A binder for this site on thioredoxin from Sharpea has two chemical demands to reconcile. The surface presents tryptophan, proline, methionine and branched aliphatic side chains that invite nonpolar contact, but between them run loop and strand segments with polar backbone groups. Covering these groups displaces water, a cost that is best repaid with well-placed hydrogen bonds.

The target sequence is: MNKEEFKKSLADQGYVLVDFYASWCGPCKTMDNVLDEVISQFDDLSLIKIDVDKERRLAMAYGVMSLPAIILFHHGNALYQFIGLTSREEIVKKIEELKNGK

The starting binder is an antibody Fv: VH: EVQLVESGGGLVKPGGSLRLSCAASGFTFSDINMHWVRQTPEKRLEWVATINGVINTTYFPDSVKGRFTISRDNAKNSLYLQMNSLRAEDTAVYYCARNYLDEDSWQGHAMDVWGQGTTVTVSS VL: DIVMTQTPLSLSVTPGQPASISCKSSQRLSYENGPSFINWYLQKPGQSPQLLIYYGSNRFSGVPDRFSGSGSGTDFTLKISRVEAEDVGVYYCMQILQVPRTFGGGTKVEIK

The two are predicted to dock like this:
Amino acid sequence: MNKEEFKKSLADQGYVLVDFYASWCGPCKTMDNVLDEVISQFDDLSLIKIDVDKERRLAMAYGVMSLPAIILFHHGNALYQFIGLTSREEIVKKIEELKNGK
Amino acid sequence: EVQLVESGGGLVKPGGSLRLSCAASGFTFSDINMHWVRQTPEKRLEWVATINGVINTTYFPDSVKGRFTISRDNAKNSLYLQMNSLRAEDTAVYYCARNYLDEDSWQGHAMDVWGQGTTVTVSS
Amino acid sequence: DIVMTQTPLSLSVTPGQPASISCKSSQRLSYENGPSFINWYLQKPGQSPQLLIYYGSNRFSGVPDRFSGSGSGTDFTLKISRVEAEDVGVYYCMQILQVPRTFGGGTKVEIK
Repeated sequence: MNKEEFKKSLADQGYVLVDFYASWCGPCKTMDNVLDEVISQFDDLSLIKIDVDKERRLAMAYGVMSLPAIILFHHGNALYQFIGLTSREEIVKKIEELKNGK
Repeated sequence: EVQLVESGGGLVKPGGSLRLSCAASGFTFSDINMHWVRQTPEKRLEWVATINGVINTTYFPDSVKGRFTISRDNAKNSLYLQMNSLRAEDTAVYYCARNYLDEDSWQGHAMDVWGQGTTVTVSS
Repeated sequence: DIVMTQTPLSLSVTPGQPASISCKSSQRLSYENGPSFINWYLQKPGQSPQLLIYYGSNRFSGVPDRFSGSGSGTDFTLKISRVEAEDVGVYYCMQILQVPRTFGGGTKVEIK
């Protein structure tokens, strides 16, 4: 899937967290619980997981520079990338900033 | 062949501003994540800023957040660091660096090419 | 923030002898069945830093095989099996797990 196809697949969705992960990435597994908690705090936020070993070109097309990587989308537009192991509190705070007119 | 060249360093008084530039050549600059790293007089290395090459989000440590801005001009193959409200502790050699990408694996998170550095001295 | 504690501060090594540099992190950087989230750099006298090792143990292109990186949990080591004159400089570790990216304080390697 290329970047334009992916953007279109998200176009009718509101806020989406896209979790770029790999099976070899131990910290990515730590983020699973963090992201489950984040999703539970927002009823208008969904989660999609992308295996970078299966979608290498897509990860590169979004400038993913390290794993774990989580990108917040709104209506198919990438707004922000969380780089590396990130706390629930930090993710929630950034999402609230971006939703409140940022 | 691959080259990064910093410029714009100099002597500035506390509270002043400087803008650093980094000219890239020998590779496709667009979509490459870029960094600024500084080296203090005590020879400590400190990460200063990162810009994502695609979505242009920026990242800073608390020590410079709100004072420094990182930007890029892909048409000019150039990276910039705008430094405002400079303090004595900002005195350092400033390097730009590109993010290494390993085409065979997603494990290339290293700064493989660094510029020669440009010196910033903040002194009254 | 992850604190990287690097030891020793300096090493004076007879040519041809091994050298070992330690880096300890305040947070785990190594996970089971995966890479370690630590890179190593060398800054030779008068030069910019250069990449030696990425993701704990991978030698960057052109780096001699006398350099090796290892470690687990929070304890990481850069080894030089036979130090040569060109290996003189300051070695830095850097964690790549979190933002802010943080470096160790450096280890100066000299020939005696």

All structures and changes in binding described here come from computation, and none has been measured. Binder residues carry the prefix H: for the heavy chain or L: for the light chain, while target residues have no prefix. Numbering runs sequentially along each chain.

In the starting model, CDR-H2 lies against the segments around G63 and Q81, and CDR-H3 reaches W24 and the loop from V64 to L67. The light chain covers W24, G26 and P27, along with I83 and L85.

The first mutant combines two swaps in CDR-H3, N to S at position H:99 and D to E at position H:102. The asparagine only grazes M65, and the aspartate has no lasting contact with the target. The pair is predicted to impair binding. Neither new residue engages the target, and H:V54 loses its contact with G63, so the cost may come from a shift in how the loops sit.

Again from the starting design, N to L at position H:52 is paired with W to L at position H:106. The asparagine hydrogen-bonds to the backbone of G63, while the tryptophan lies against W24, V52, A59, V64 and L67. This mutant is predicted to bind more tightly and becomes the best design so far. H:L52 now rests on Q81, and H:L106 sits among W24, V64, M65 and L67. Although H:Y59 stops packing against Q81, three hydrogen bonds appear: H:T57 to the Q81 backbone, H:G108 to M65 through both backbones, and H:H109 to S66. The leucines may let both loops settle where their polar groups find partners, though this comparison cannot divide the credit between them.

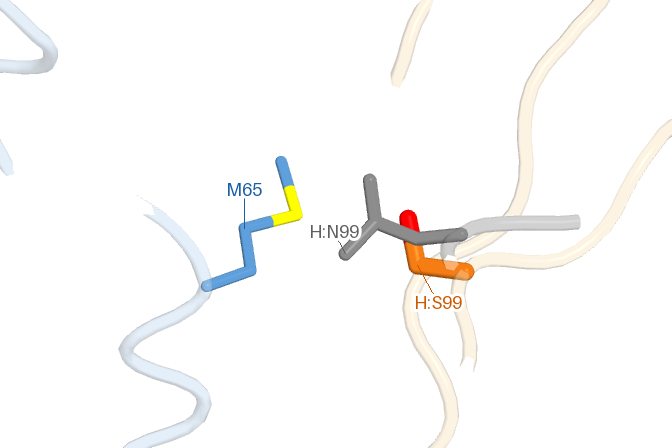
The earlier swap of N to S at position H:99 is shown beside M65, with the old side chain in gray, the new one in orange and the target in blue. In every panel, a dashed line is a polar contact in that particular model; a bond that most other predictions lack is treated as absent in the text.



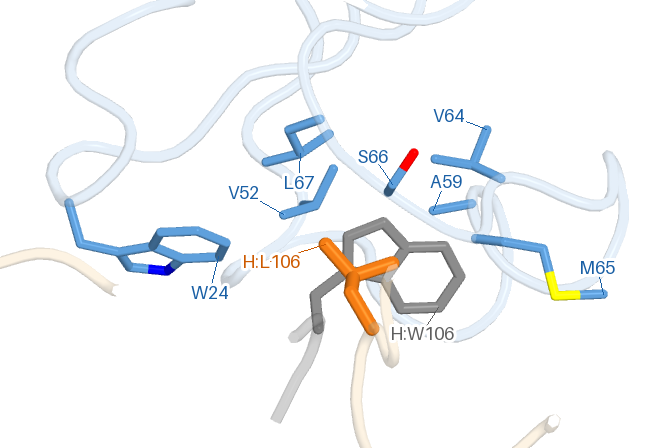
W to L at position H:106 is shown among target residues including W24, V64, M65 and L67.

With both leucines carried forward, the next mutant takes T to V at position H:57 and L to W at position H:106. The threonine touches Y80 and bonds to the Q81 backbone, and the leucine contacts W24, V64, M65 and L67. Predicted affinity falls sharply. Valine keeps only the Y80 contact. Tryptophan reaches V52 and A59 and retains V64 and M65, but misses W24 and L67, and H:H109 loses its bond to S66. The bulky ring probably seats the loop differently, although either swap could contribute to the loss.

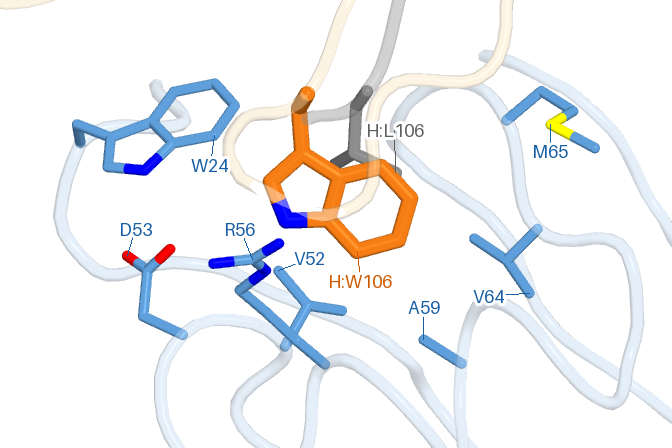
L to W at position H:106 is shown with target residues including W24, V52, A59, V64 and M65.

The swap Y to R at position H:100 replaces a ring that only brushes M65. The result is expected to be a weaker binder. Arginine makes the same marginal contact, so the interface offers no clear explanation; the tyrosine may help support CDR-H3 itself.

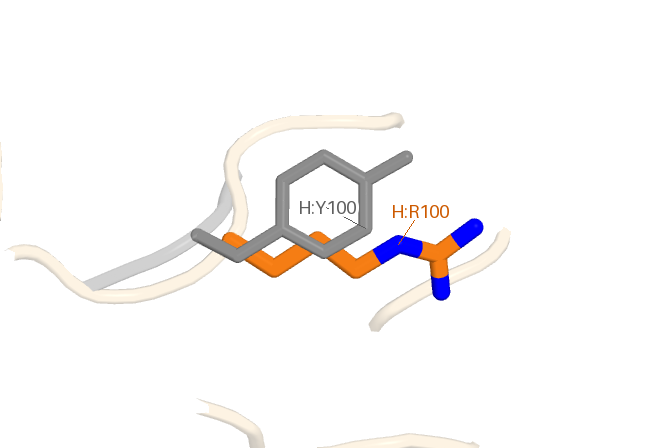
Y to R at position H:100 is shown, with no target residue near enough to be drawn.

Taken alone, T to V at position H:57 exchanges a hydroxyl for a methyl group on the residue that touches Y80 and bonds to the Q81 backbone. This mutant is predicted to bind more weakly. Valine still meets Y80, but the hydrogen bond is gone and H:I55 also slips off Y80. Since the two side chains are nearly the same shape, the hydroxyl is probably what matters. The loss is smaller than when H:106 also reverts to tryptophan, which suggests that leucine there has value of its own.

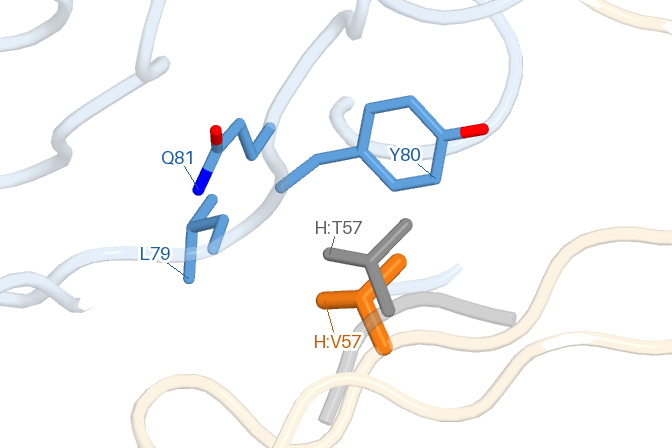
T to V at position H:57 is shown beside target residues L79, Y80 and Q81.

Nearby, Y to F at position H:59 removes the hydroxyl from a residue that lies against Y80 and I83 and hydrogen-bonds to the backbones of Q81 and I83. Predicted affinity rises, and the phenylalanine joins the two leucines in the best design so far. The new ring contacts only I83, so the contacts alone do not explain the gain. One possibility is that the hydroxyl's bonds fail to repay the cost of taking it out of water.

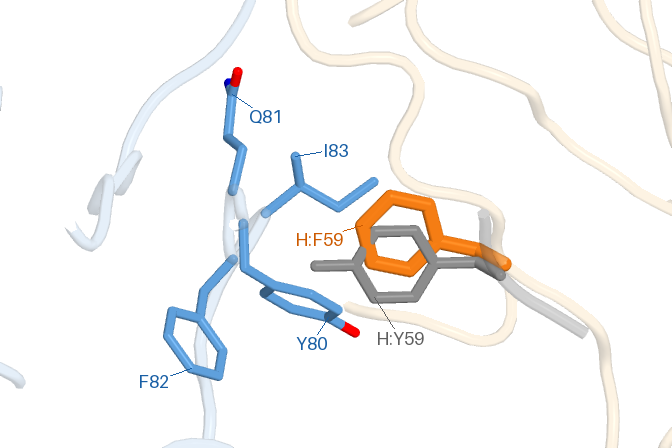
Y to F at position H:59 is shown with target residues Y80, Q81, F82 and I83.

On this background, S to N at position H:105 is combined with L to N at position L:97. The serine grazes R56, whereas the leucine contacts P27 and L85 and shares a backbone hydrogen bond with L85. The mutant is expected to be a far weaker binder. Its placement on the target is too uncertain for new contacts to be described. A polar amide would plausibly suit the space between proline and leucine poorly, but the two swaps are not separated.

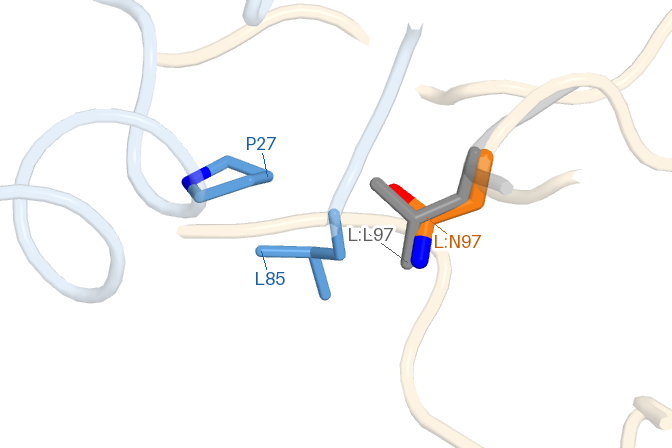
L to N at position L:97 is shown near P27 and L85, with the mutant laid onto the earlier design's pose.

Another pair is S to F at position H:105 and V to G at position L:99. The serine lies at the edge of R56, and the valine rests on I83. Together they are predicted to impair binding. Phenylalanine spreads across V52, R56, A59, M60, V64 and M65, and H:H109 gains I83. However, glycine makes no steady contact, H:L106 loses V64 and M65, and H:D104 loses its backbone hydrogen bond to R56. The ring may be competing with its neighbor for the same surface, or the missing valine may account for the loss.

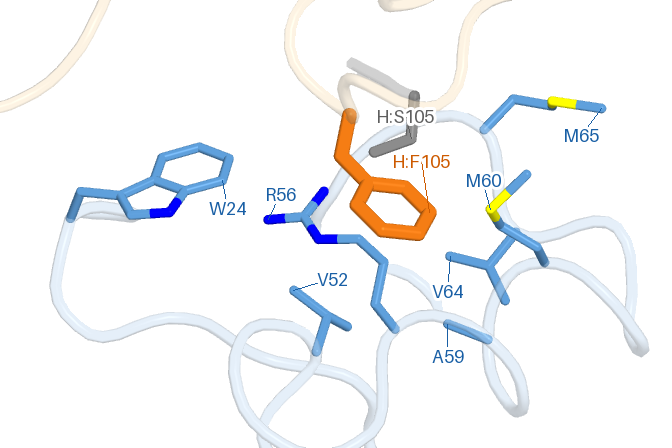
S to F at position H:105 is shown with target residues including R56, M60, V64 and M65, with the old binder laid onto the new pose.

The swap L to D at position H:52 puts a carboxylate where leucine lies against Q81. Predicted affinity falls steeply. Aspartate only skims Y62, G63 and Q81, and added contacts from H:N33 to M65 and from H:T57 and H:F59 to Q81 do not compensate. A likely cause is a partly buried charge with no positive partner.

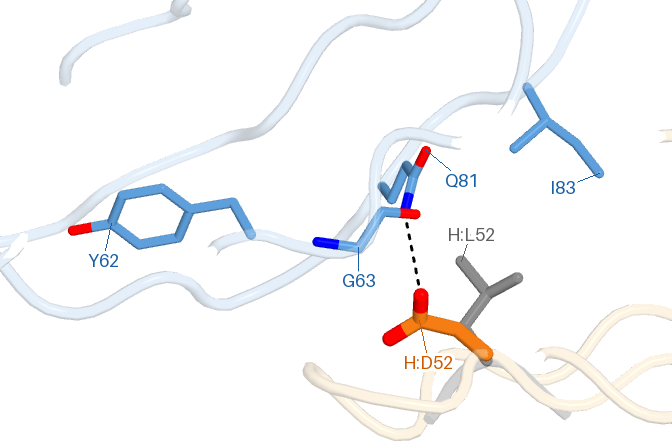
L to D at position H:52 is shown among target residues Y62, G63, Q81 and I83.

In CDR-H3, E to Y at position H:103 replaces a glutamate in faint contact with R56. The mutant is predicted to bind more weakly. Tyrosine finds M60, while H:L106 loses V64. The new contact may be worth less than a loose electrostatic attraction between glutamate and arginine.

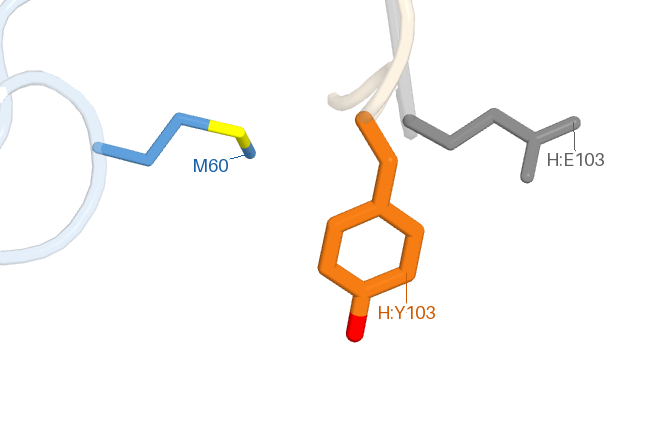
E to Y at position H:103 is shown beside target residue M60.

In CDR-L1, Y to H at position L:31 changes the ring that covers G26 and P27. This swap is predicted to impair binding severely. Histidine touches the same two residues, so no lost partner explains the result. Its smaller, more polar ring probably makes a poorer cover for the glycine and proline.

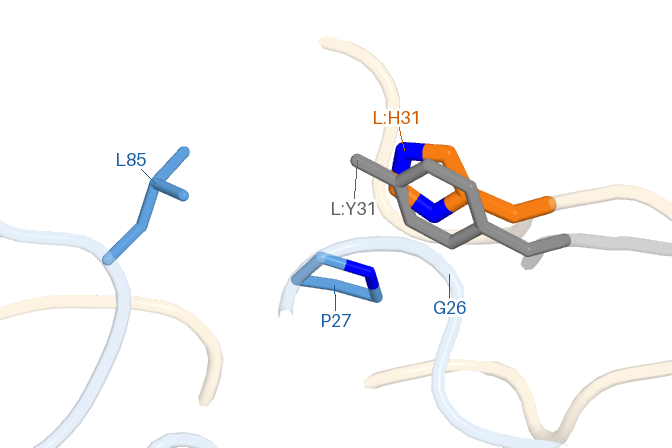
Y to H at position L:31 is shown with target residues G26, P27 and L85.

The same loop next receives Y to Q at position L:31 and G to F at position L:34. The tyrosine lies over G26 and P27, and the glycine just reaches W24. A much weaker binder is expected, and no reliable bound arrangement emerges. Loss of the tyrosine ring would fit the histidine result, though crowding by phenylalanine near W24 may also contribute.

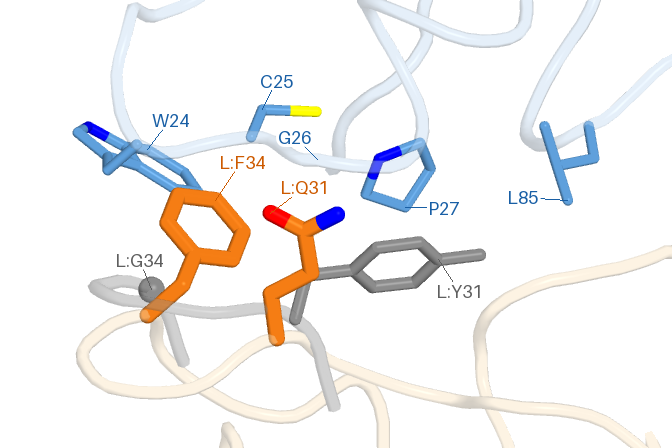
Y to Q at position L:31 and G to F at position L:34 are shown near W24, G26 and P27, with the mutant laid onto the earlier design's pose.

The swap S to K at position H:105 lengthens a side chain that scarcely meets R56. Predicted affinity falls. Lysine finds no stable partner, and H:L101 gains M60 as H:L106 loses V64. Repulsion from R56 is possible. All three replacements tried here are also larger than serine, which is consistent with a preference for a small residue, although only lysine is tested alone.

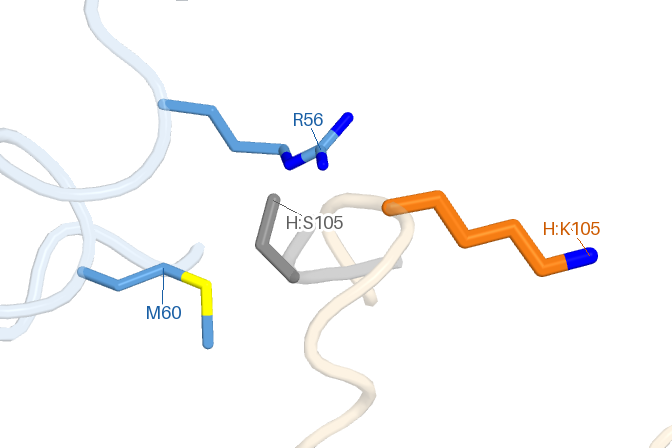
S to K at position H:105 is shown with target residues R56 and M60.

With N to D at position H:99, the amide that grazes M65 becomes a carboxylate of similar size. The mutant is expected to be a weaker binder. Aspartate and H:N33 now pack against M65, H:L52 reaches I83 and H:Q107 meets W24, but H:L106 gives up W24, V64 and M65. Taken with the earlier serine mutant, this suggests that asparagine helps hold CDR-H3 in a favorable shape.

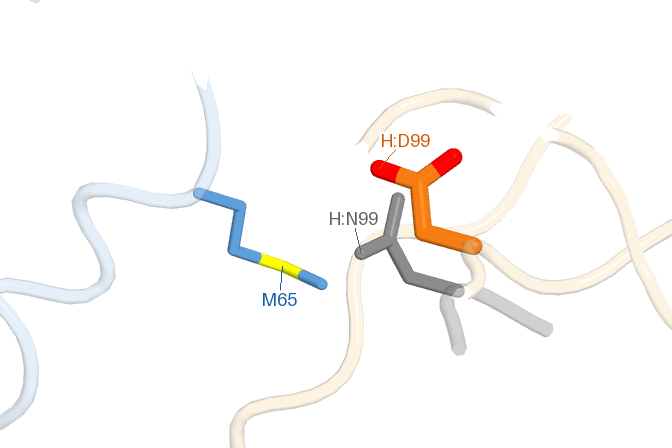
N to D at position H:99 is shown beside target residue M65.

The swap G to P at position H:108 alters a residue whose backbone hydrogen-bonds to that of M65. This mutant is predicted to bind far more weakly. Proline makes only glancing contact with M65 and S66, and both the backbone bond and the bond from H:H109 to S66 disappear. Proline has no amide hydrogen to donate and restricts the backbone's angles, and either property could account for the damage.

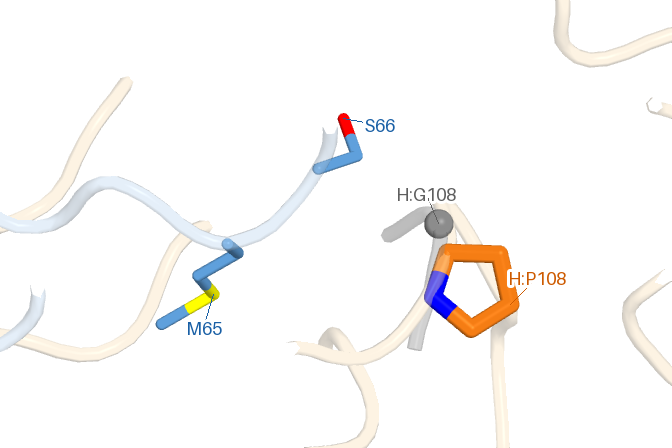
G to P at position H:108 is shown with target residues M65 and S66.

In the light chain, G to V at position L:34 accompanies Q to I at position L:98. The glycine brushes W24, and the glutamine lies against L85. Predicted affinity falls by a wide margin. Valine now packs against W24 and isoleucine keeps L85, so the contacts do not reveal the cause. Both mutants that replace L:G34 fare badly, hinting that the loop needs glycine's flexibility, but each carries a second swap.

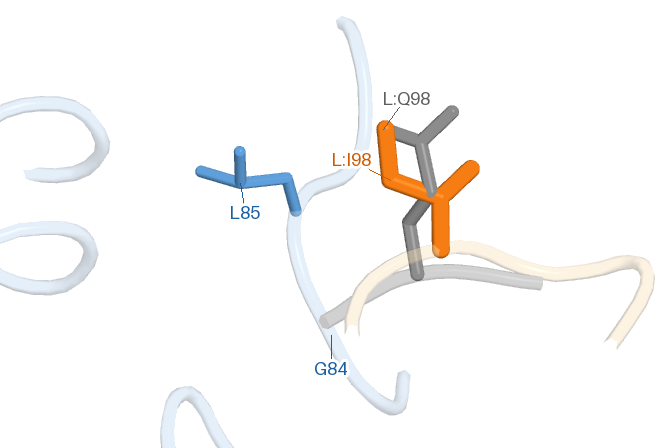
Q to I at position L:98 is shown beside target residues G84 and L85.

The swap R to W at position L:101 replaces an arginine in slight contact with S66 and I83. Predicted affinity is essentially unchanged, and the swap is not carried forward. Tryptophan packs against I83 and L:Y55 gains a hydrogen bond to S66, while H:H109 trades its own bond to S66 for packing and H:L106 loses V64. The gains and losses appear to cancel.

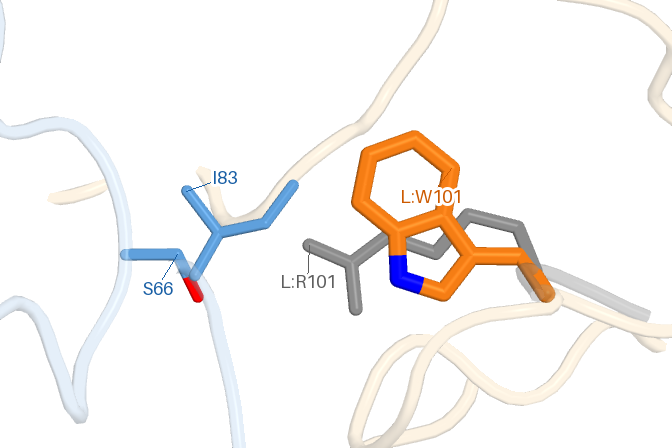
R to W at position L:101 is shown with target residues S66 and I83.

In CDR-H2, L to W at position H:52 enlarges the side chain resting on Q81. The mutant is predicted to bind much more weakly. Tryptophan bonds to the Y62 backbone and contacts G63, I71 and Q81, but H:V54 loses G63, H:T57 loses its bond to Q81, and H:L106 loses W24. The ring seems to win its contacts by displacing other parts of the binder. Together with the aspartate result, this points to a position suited to a medium-sized, uncharged residue.

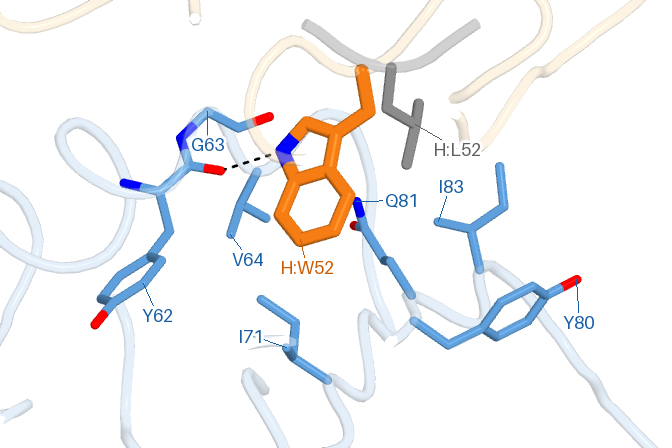
L to W at position H:52 is shown among target residues including Y62, G63, I71 and Q81.

The best design overall carries N to L at position H:52, Y to F at position H:59 and W to L at position H:106. It is predicted to bind far more tightly than the starting design, and its interface is modelled with confidence.

Its sequence is: VH: EVQLVESGGGLVKPGGSLRLSCAASGFTFSDINMHWVRQTPEKRLEWVATILGVINTTFFPDSVKGRFTISRDNAKNSLYLQMNSLRAEDTAVYYCARNYLDEDSLQGHAMDVWGQGTTVTVSS VL: DIVMTQTPLSLSVTPGQPASISCKSSQRLSYENGPSFINWYLQKPGQSPQLLIYYGSNRFSGVPDRFSGSGSGTDFTLKISRVEAEDVGVYYCMQILQVPRTFGGGTKVEIK

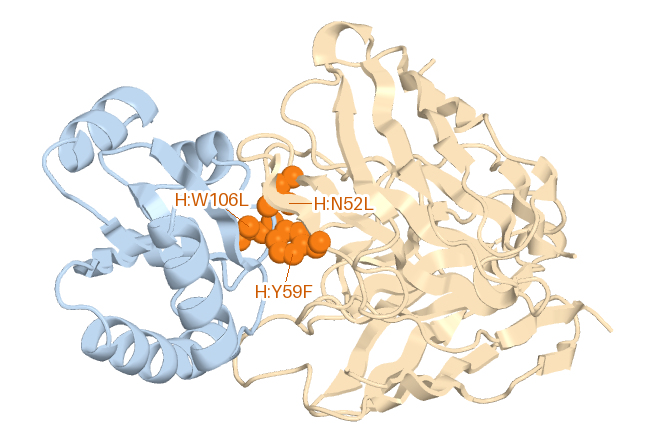
The whole final complex is shown with the target in pale blue, the binder in pale orange and the side chains that differ from the start as orange spheres.

Against this target, the predictions favor nonpolar side chains that fit without disturbing neighboring hydrogen bonds. Along the strand from Y80 to I83, that means leucine at H:52, the hydroxyl of threonine at H:57 and phenylalanine at H:59. At W24 and the loop from V64 to L67, it means leucine at H:106, with the backbones of H:Q107 and H:G108 bonded to M65 and H:H109 bonded to S66. In the light chain, tyrosine at L:31 is favored over G26 and P27. L:L97 and L:V99 complete the nonpolar cover of P27, L85 and I83, although neither is tested alone.

The predictions disfavor a carboxylate or a bulky ring at H:52, proline at H:108 and smaller polar replacements for L:Y31. They also favor keeping H:N99, H:Y100, H:E103, H:S105 and, less certainly, L:G34, even though these residues hardly touch the target. Additional contacts are a poor guide by themselves, because several mutants that gain them disturb existing ones and are predicted to bind more weakly.